# Minibinder variants against peptide methionine sulfoxide reductase MsrB

The target is peptide methionine sulfoxide reductase MsrB.

Target sequence: MAYNKEEKIKSLNRMQYEVTQNNGTEPPFQNEYWDHKEEGLYVDIVSGKPLFTSKDKFDSQCGWPSFTKPIEEEVEEKLDTSHGMIRTEVRSRTADSHLGHVFNDGPGPNGLRYCINSAALRFVPKHKLKEEGYESYLHLFNK

Starting binder: DQFERDMRELKREMEELKRRAPETFGRVDIRSMSDRRFLRTLEEGYDYFSNELEKLGLGETLRRAMAEYRRRR

Co-folded model of the target and the binder:
Amino acid sequence: MAYNKEEKIKSLNRMQYEVTQNNGTEPPFQNEYWDHKEEGLYVDIVSGKPLFTSKDKFDSQCGWPSFTKPIEEEVEEKLDTSHGMIRTEVRSRTADSHLGHVFNDGPGPNGLRYCINSAALRFVPKHKLKEEGYESYLHLFNK
Amino acid sequence: DQFERDMRELKREMEELKRRAPETFGRVDIRSMSDRRFLRTLEEGYDYFSNELEKLGLGETLRRAMAEYRRRR
């Protein structure tokens, strides 16, 4: 399906719009993917561009889905000084969606924890990757 | 110490907020969270939680606890 940013943004529900377009944060422990464990791909809810894989997802014991790294260069970082706190915001390149923040307290070798709003993501199960046009990413789930 | 008192106060008031606005923390028992887990959660959602806690008169308590947490980290 051809990507039209303005048309896709109009189809977002309230939380998806507030998160991706207005830099909002959804409630912790009450969002779609914070405890989601199925194997698959997390794509930008607006552009459909792949952002994270389940292979990099871990249980941070925080209330949002957490990843050790993104798949590709689609995730960008920006300094965030809002509300009197310095954090590193992460956004998507193609759709310029607010995704969440990245922290230096992660468990992997890079030490990073990408804490992402579920409302910015759409999950594509491994068994639907080919059907939805993500077949080139099937190799991420090989042994 | 002051950090322990701040943490007890914040967790208590956030449990009360959760009771009135259940979407805030879902079904998680905030009192059972470690201080580290609780403050990591607040850090990620700081824009949201600082506003709610300011409304309850706990803005200074939150800022003090967060500053101490970041200093210890």

All structures and binding effects here are computed predictions, not measurements.

## p.Arg40Lys

The edit p.Arg40Lys is predicted to be neutral for binding. On binder helix 2, Arg40 rests against target Cys62 and Arg113 and forms a salt bridge with target Asp105. Lysine loses only the bridge, which seems dispensable here. The starting design remains the current lead.

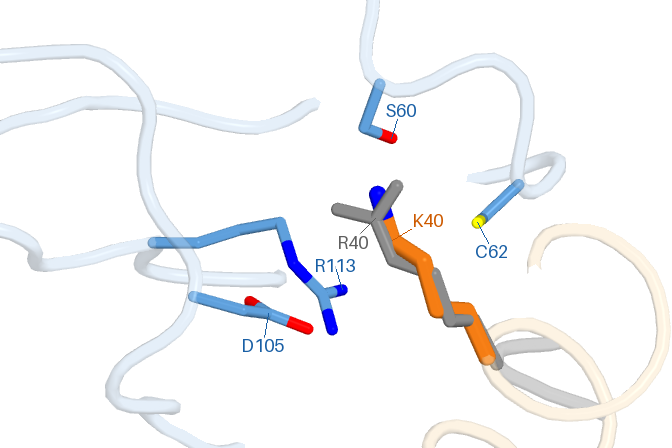
p.Arg40Lys, with the old side chain gray, the new one orange, and target Ser60, Cys62, Asp105 and Arg113 blue. Dashes in these pictures mark polar contacts in a single prediction; some don't hold up in repeat predictions, and the text doesn't count them.

## p.Arg37Trp

Under p.Arg37Trp, modelled binding is essentially unaffected. Binder Arg37, also on helix 2, hydrogen-bonds to the backbone of target Gln61. Tryptophan bonds to Gln61 too and leans on neighboring Ser60, apparently an even trade. The edit is not kept.

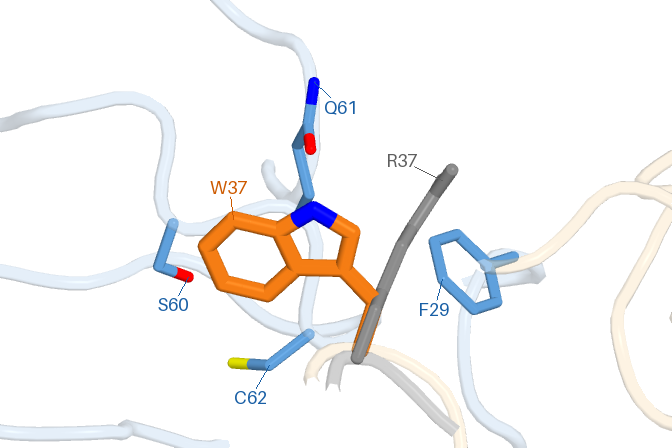
p.Arg37Trp beside target Ser60 and Gln61.

## p.Pro22Val + p.Glu23Val + p.Arg37Lys + p.Glu44Leu

This candidate is predicted to be far inferior to the current lead and is dropped. Beforehand, binder Glu23 touches target Pro27, and binder Glu44 sits against target Trp64, Phe103 and Cys115. The edited binder cannot be placed reliably, so contacts cannot identify a culprit.

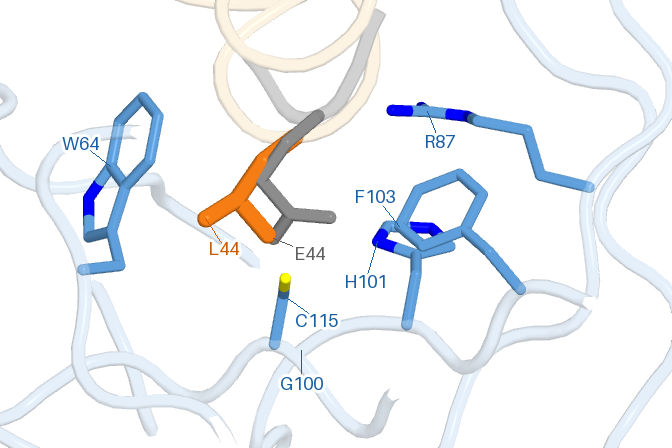
p.Glu44Leu among target Trp64, Arg87, Phe103 and Cys115.

## p.Arg40Met

After p.Arg40Met, predicted affinity is about the same. Methionine gives up target Asp105 and Cys62 but still touches target Arg113. Removing a positive charge beside that arginine may offset the lost salt bridge. The binder keeps Arg40.

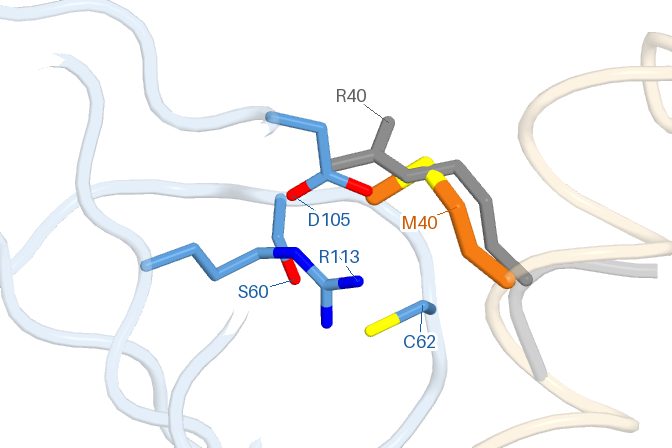
p.Arg40Met near target Cys62, Asp105 and Arg113.

## p.Glu44Ser

The edit p.Glu44Ser is predicted to be highly favorable for binding. This helix 2 position retains its packing against target Trp64 and Phe103 and its backbone hydrogen bond to target Arg87. Serine lets go of target Cys115 and adds a hydrogen bond to target Arg113. A small, neutral hydroxyl probably suits this aromatic pocket better than a carboxylate, which is costly to strip of water. This becomes the current lead.

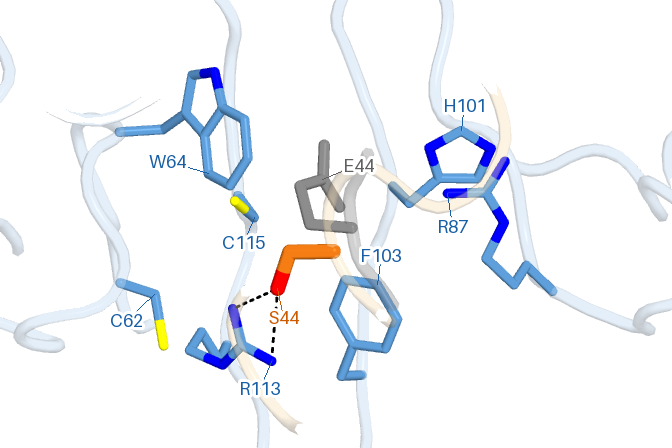
p.Glu44Ser among target Trp64, Phe103 and Arg113.

## p.Glu43Phe + p.Asp47Asn + p.Phe49Ile

Under these helix 2 edits, computed binding is much worse. Binder Asp47 has a salt bridge to target Arg87 and contacts target Thr25 and His83; asparagine offers only a hydrogen bond to Arg87. Isoleucine loses binder Phe49's hold on target Pro28, while binder Phe43 adds packing against target Arg87. The losses plausibly dominate, though no edit is isolated.

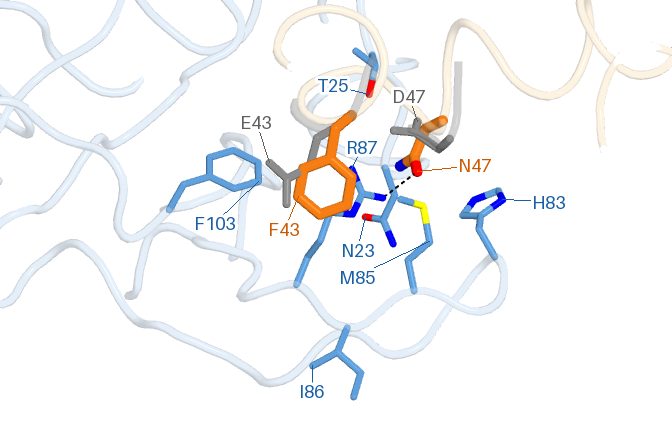
p.Glu43Phe + p.Asp47Asn near target Thr25, Met85, Arg87 and Phe103.

## p.Glu23His + p.Gly45Val + p.Asp47Leu

These edits are expected to leave the binder far inferior to the current lead. No dependable bound arrangement emerges, so explanations are tentative. Leucine cannot make binder Asp47's polar contacts, and valine may crowd the spot where binder Gly45 grazes target Thr25, Trp64 and Arg87.

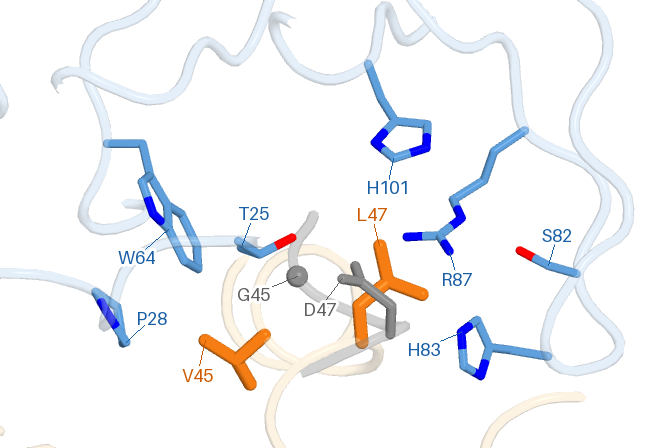
p.Gly45Val + p.Asp47Leu near target Thr25, Trp64 and Arg87.

## p.Arg27Lys

After p.Arg27Lys, computed affinity is essentially unchanged. Neither side chain at this binder loop position engages the target consistently, and the edit is set aside.

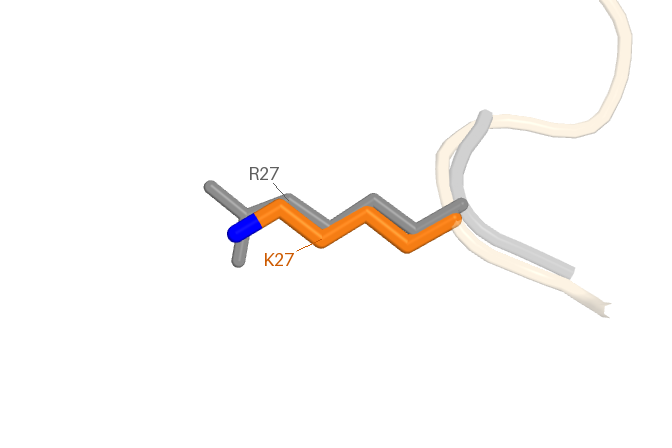
p.Arg27Lys, with no target residue near enough to draw.

## p.Met33Leu + p.Arg40Thr + p.Tyr46Trp

This combination is predicted to be unfavorable for binding. Binder Thr40 still touches target Cys62 but loses arginine's links to target Asp105 and the Ser60 backbone. Binder Leu33 loses a glancing contact with target Phe29. A new hydrogen bond from binder Trp46 to the target His83 backbone apparently does not compensate, though the effects cannot be separated.

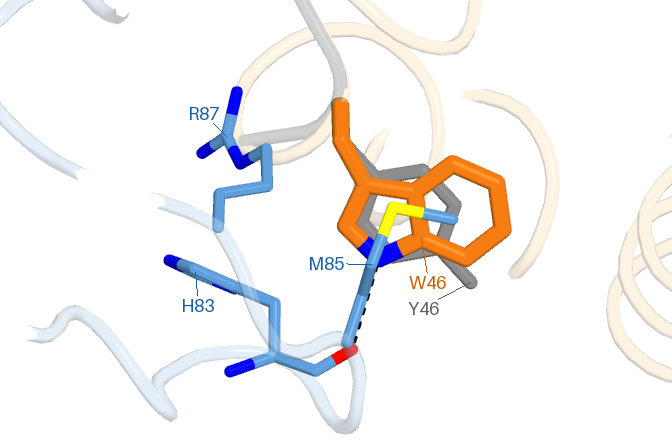
p.Tyr46Trp beside target His83, Met85 and Arg87.

## p.Tyr48Phe

Under p.Tyr48Phe, predicted binding is about the same. The helix 2 ring stays against target Thr25 but leaves target Pro27. The hydroxyl seems to matter little, and the current lead stands.

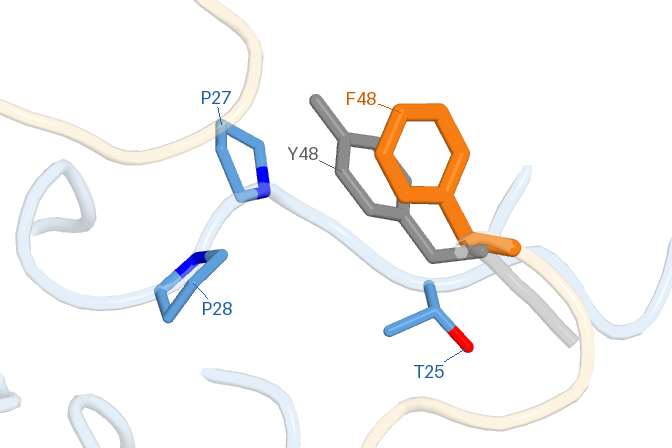
p.Tyr48Phe beside target Thr25, Pro27 and Pro28.

## p.Asp47Met

In predicted binding, p.Asp47Met makes the binder inferior to the current lead. Methionine lies against target Gly24 and His83 but forfeits the hydrogen bond to target Thr25 and the salt bridge to target Arg87. Nonpolar packing appears a poor substitute for those bonds.

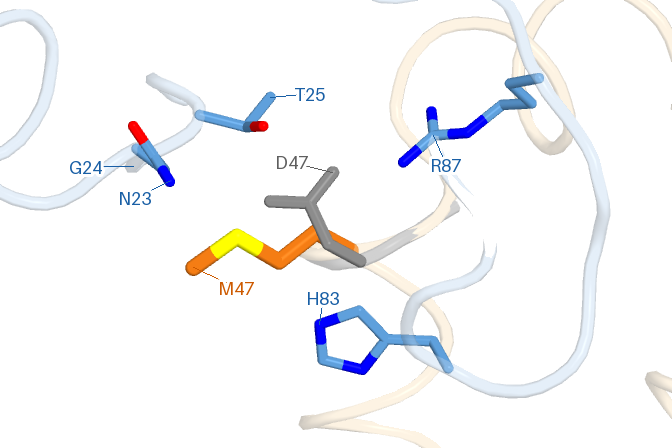
p.Asp47Met near target Gly24, Thr25, His83 and Arg87.

## p.Ser44Asp

After p.Ser44Asp, modelled affinity is lower. Aspartate reaches target Cys115 and turns serine's hydrogen bond with target Arg113 into a salt bridge, so the contacts alone do not explain the drop. As with glutamate, burying charge beside target Trp64 and Phe103 probably costs more than it returns. The binder keeps Ser44.

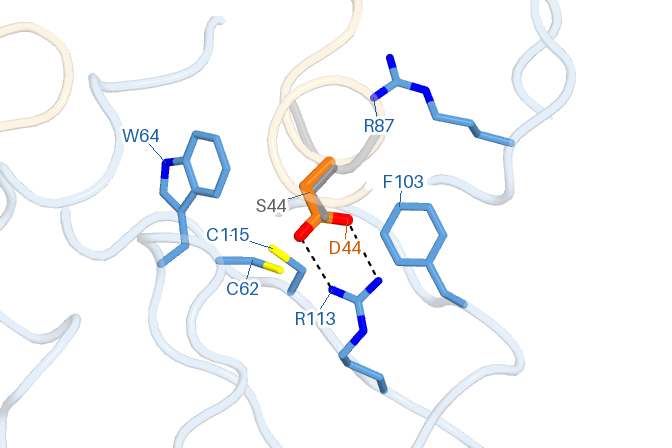
p.Ser44Asp among target Trp64, Phe103, Arg113 and Cys115.

## p.Arg27Lys + p.Val28Met + p.Tyr48Phe

Together, these edits are predicted to be favorable for binding. Binder Lys27 now lies against target Phe29 and Gln30, and the backbones of binder Glu23, Gly26 and Lys27 hydrogen-bond to that glutamine. Binder Met28 keeps valine's contact with target Phe29, while binder Phe48 covers target Thr25, Pro27 and now Pro28.

The edits at 27 and 48 are each neutral alone, suggesting that Met28 or the combination reseats the loop. All three enter the current lead.

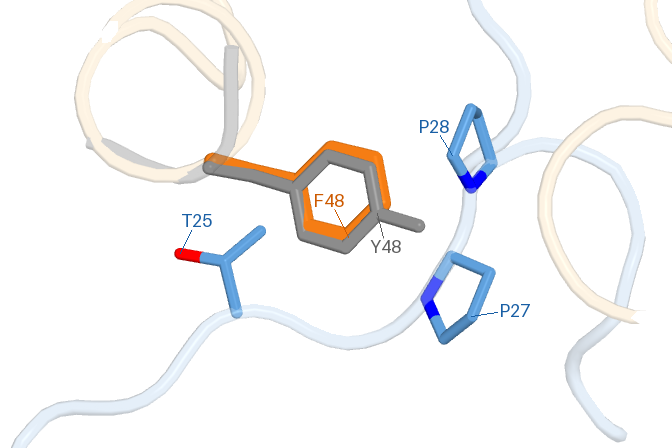
p.Tyr48Phe with target Thr25, Pro27 and Pro28.

## p.Arg37Tyr

Under p.Arg37Tyr, computed binding is worse. Tyrosine still touches target Gln61 but lacks arginine's hydrogen bond to its backbone, and the binder loop loses some bonds to target Gln30. Tryptophan bonds to Gln61 and is tolerated in the starting design, so the missing bond is a likelier cause than bulk.

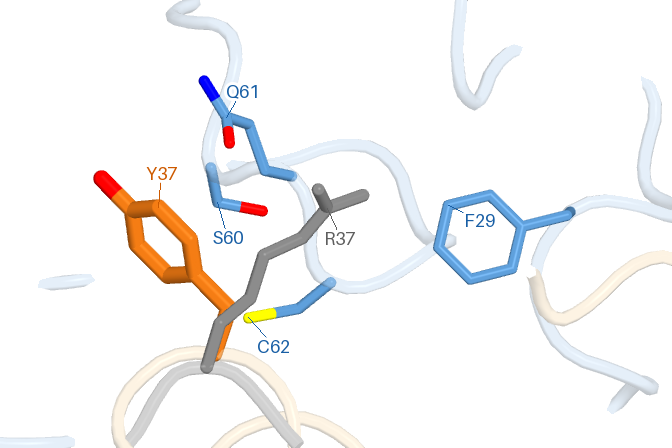
p.Arg37Tyr near target Phe29, Ser60 and Gln61.

## p.Phe25Leu + p.Arg37Gln + p.Ser50Leu + p.Arg70Gln

This candidate is predicted to be superior to the current lead and replaces it. Binder Leu25 in the loop settles against target Pro28, and binder Leu50 on helix 2 against target His83, whereas their predecessors hardly reach the target. Binder Gln37 and Gln70, the latter on helix 3, preserve hydrogen bonds to the backbones of target Gln61 and Ile86, respectively. Added nonpolar packing may explain the gain, but no single edit can take credit.

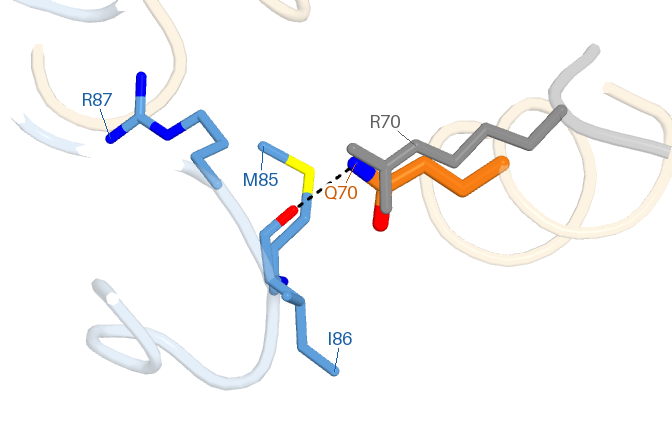
p.Arg70Gln beside target Met85, Ile86 and Arg87.

## p.Thr41Ile + p.Glu43Lys + p.Phe48Val + p.Met66Trp

After these edits, expected affinity is far lower. Binder Ile41 and Lys43 touch more of the target, but binder Val48 cannot reach target Pro27 and Pro28. On helix 3, binder Trp66 and Gln70 lose target Met85, and the bond to target Ile86 disappears. Loosening both flanks probably outweighs the extra central packing.

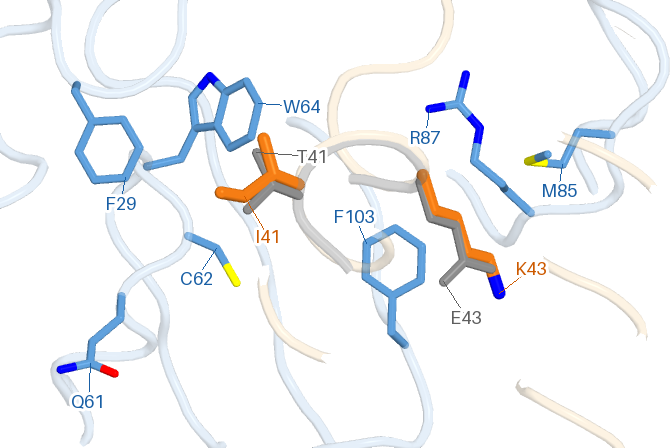
p.Thr41Ile + p.Glu43Lys near target Cys62, Trp64, Met85 and Phe103.

## p.Leu25Tyr + p.Lys27Gln + p.Arg40Ser + p.Phe49Met

This set is predicted to be strongly unfavorable for binding. Binder Tyr25 only brushes target Pro28, although binder Met49 maintains its own contact there. Binder Gln27 trades target Gln30 for Trp34. Binder Ser40 replaces arginine's packing and salt bridge with hydrogen bonds to target Asp105 and Arg113. A shifted loop may contribute, but the contacts do not clearly explain so large a drop.

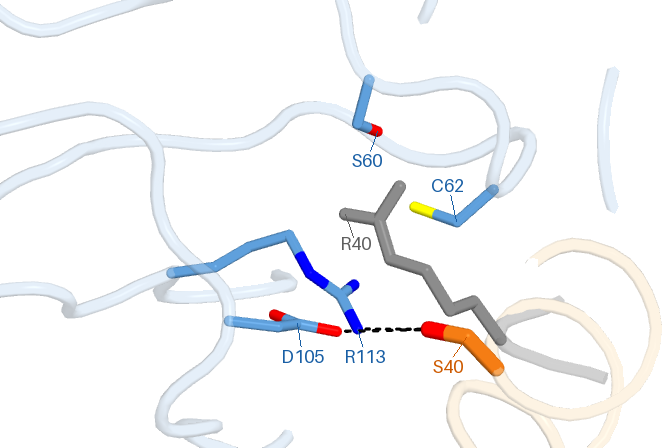
p.Arg40Ser near target Cys62, Asp105 and Arg113.

## The best design and what the predictions favor

The best design carries p.Phe25Leu + p.Arg27Lys + p.Val28Met + p.Arg37Gln + p.Glu44Ser + p.Tyr48Phe + p.Ser50Leu + p.Arg70Gln. It is predicted to bind far better than the start, with a confidently modelled interface.

Final binder: DQFERDMRELKREMEELKRRAPETLGKMDIRSMSDRQFLRTLESGYDFFLNELEKLGLGETLRRAMAEYQRRR

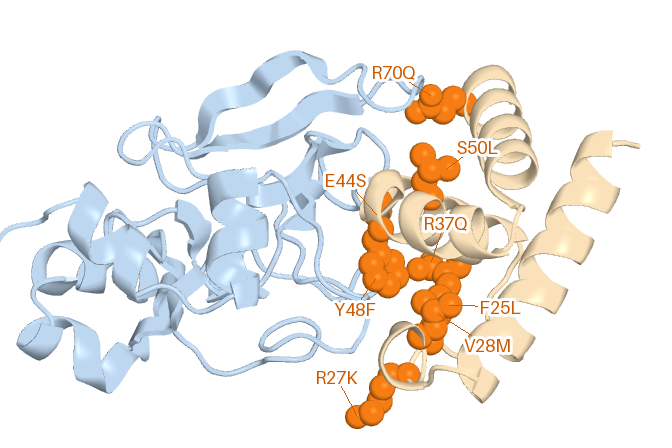
The final complex, with the target pale blue, the binder pale orange and side chains that differ from the start as orange spheres.

Binder helix 2 carries the core of the interface. The predictions most clearly favor a small, neutral serine at 44, against target Trp64 and Phe103, and aspartate at 47, bonding to target Thr25 and Arg87. Binder position 37 seems to need a hydrogen bond to target Gln61, while 40 accepts arginine, lysine or methionine in the starting design.

Evidence for the flanks comes mostly from combined edits and is less certain. It favors binder Leu25, Lys27, Met28 and aromatic rings at 48 and 49 along the target's Thr25 to Gln30 loop. On the other side, it favors binder Tyr46 and Leu50 against target His83, and binder Met66 and Gln70 against target Met85.

In the binder, the predictions argue against acidic residues at 44, nonpolar replacements at 47 and tyrosine at 37. More tentatively, they disfavor removing the rings at 48 and 49 or adding bulk at 45 and 66.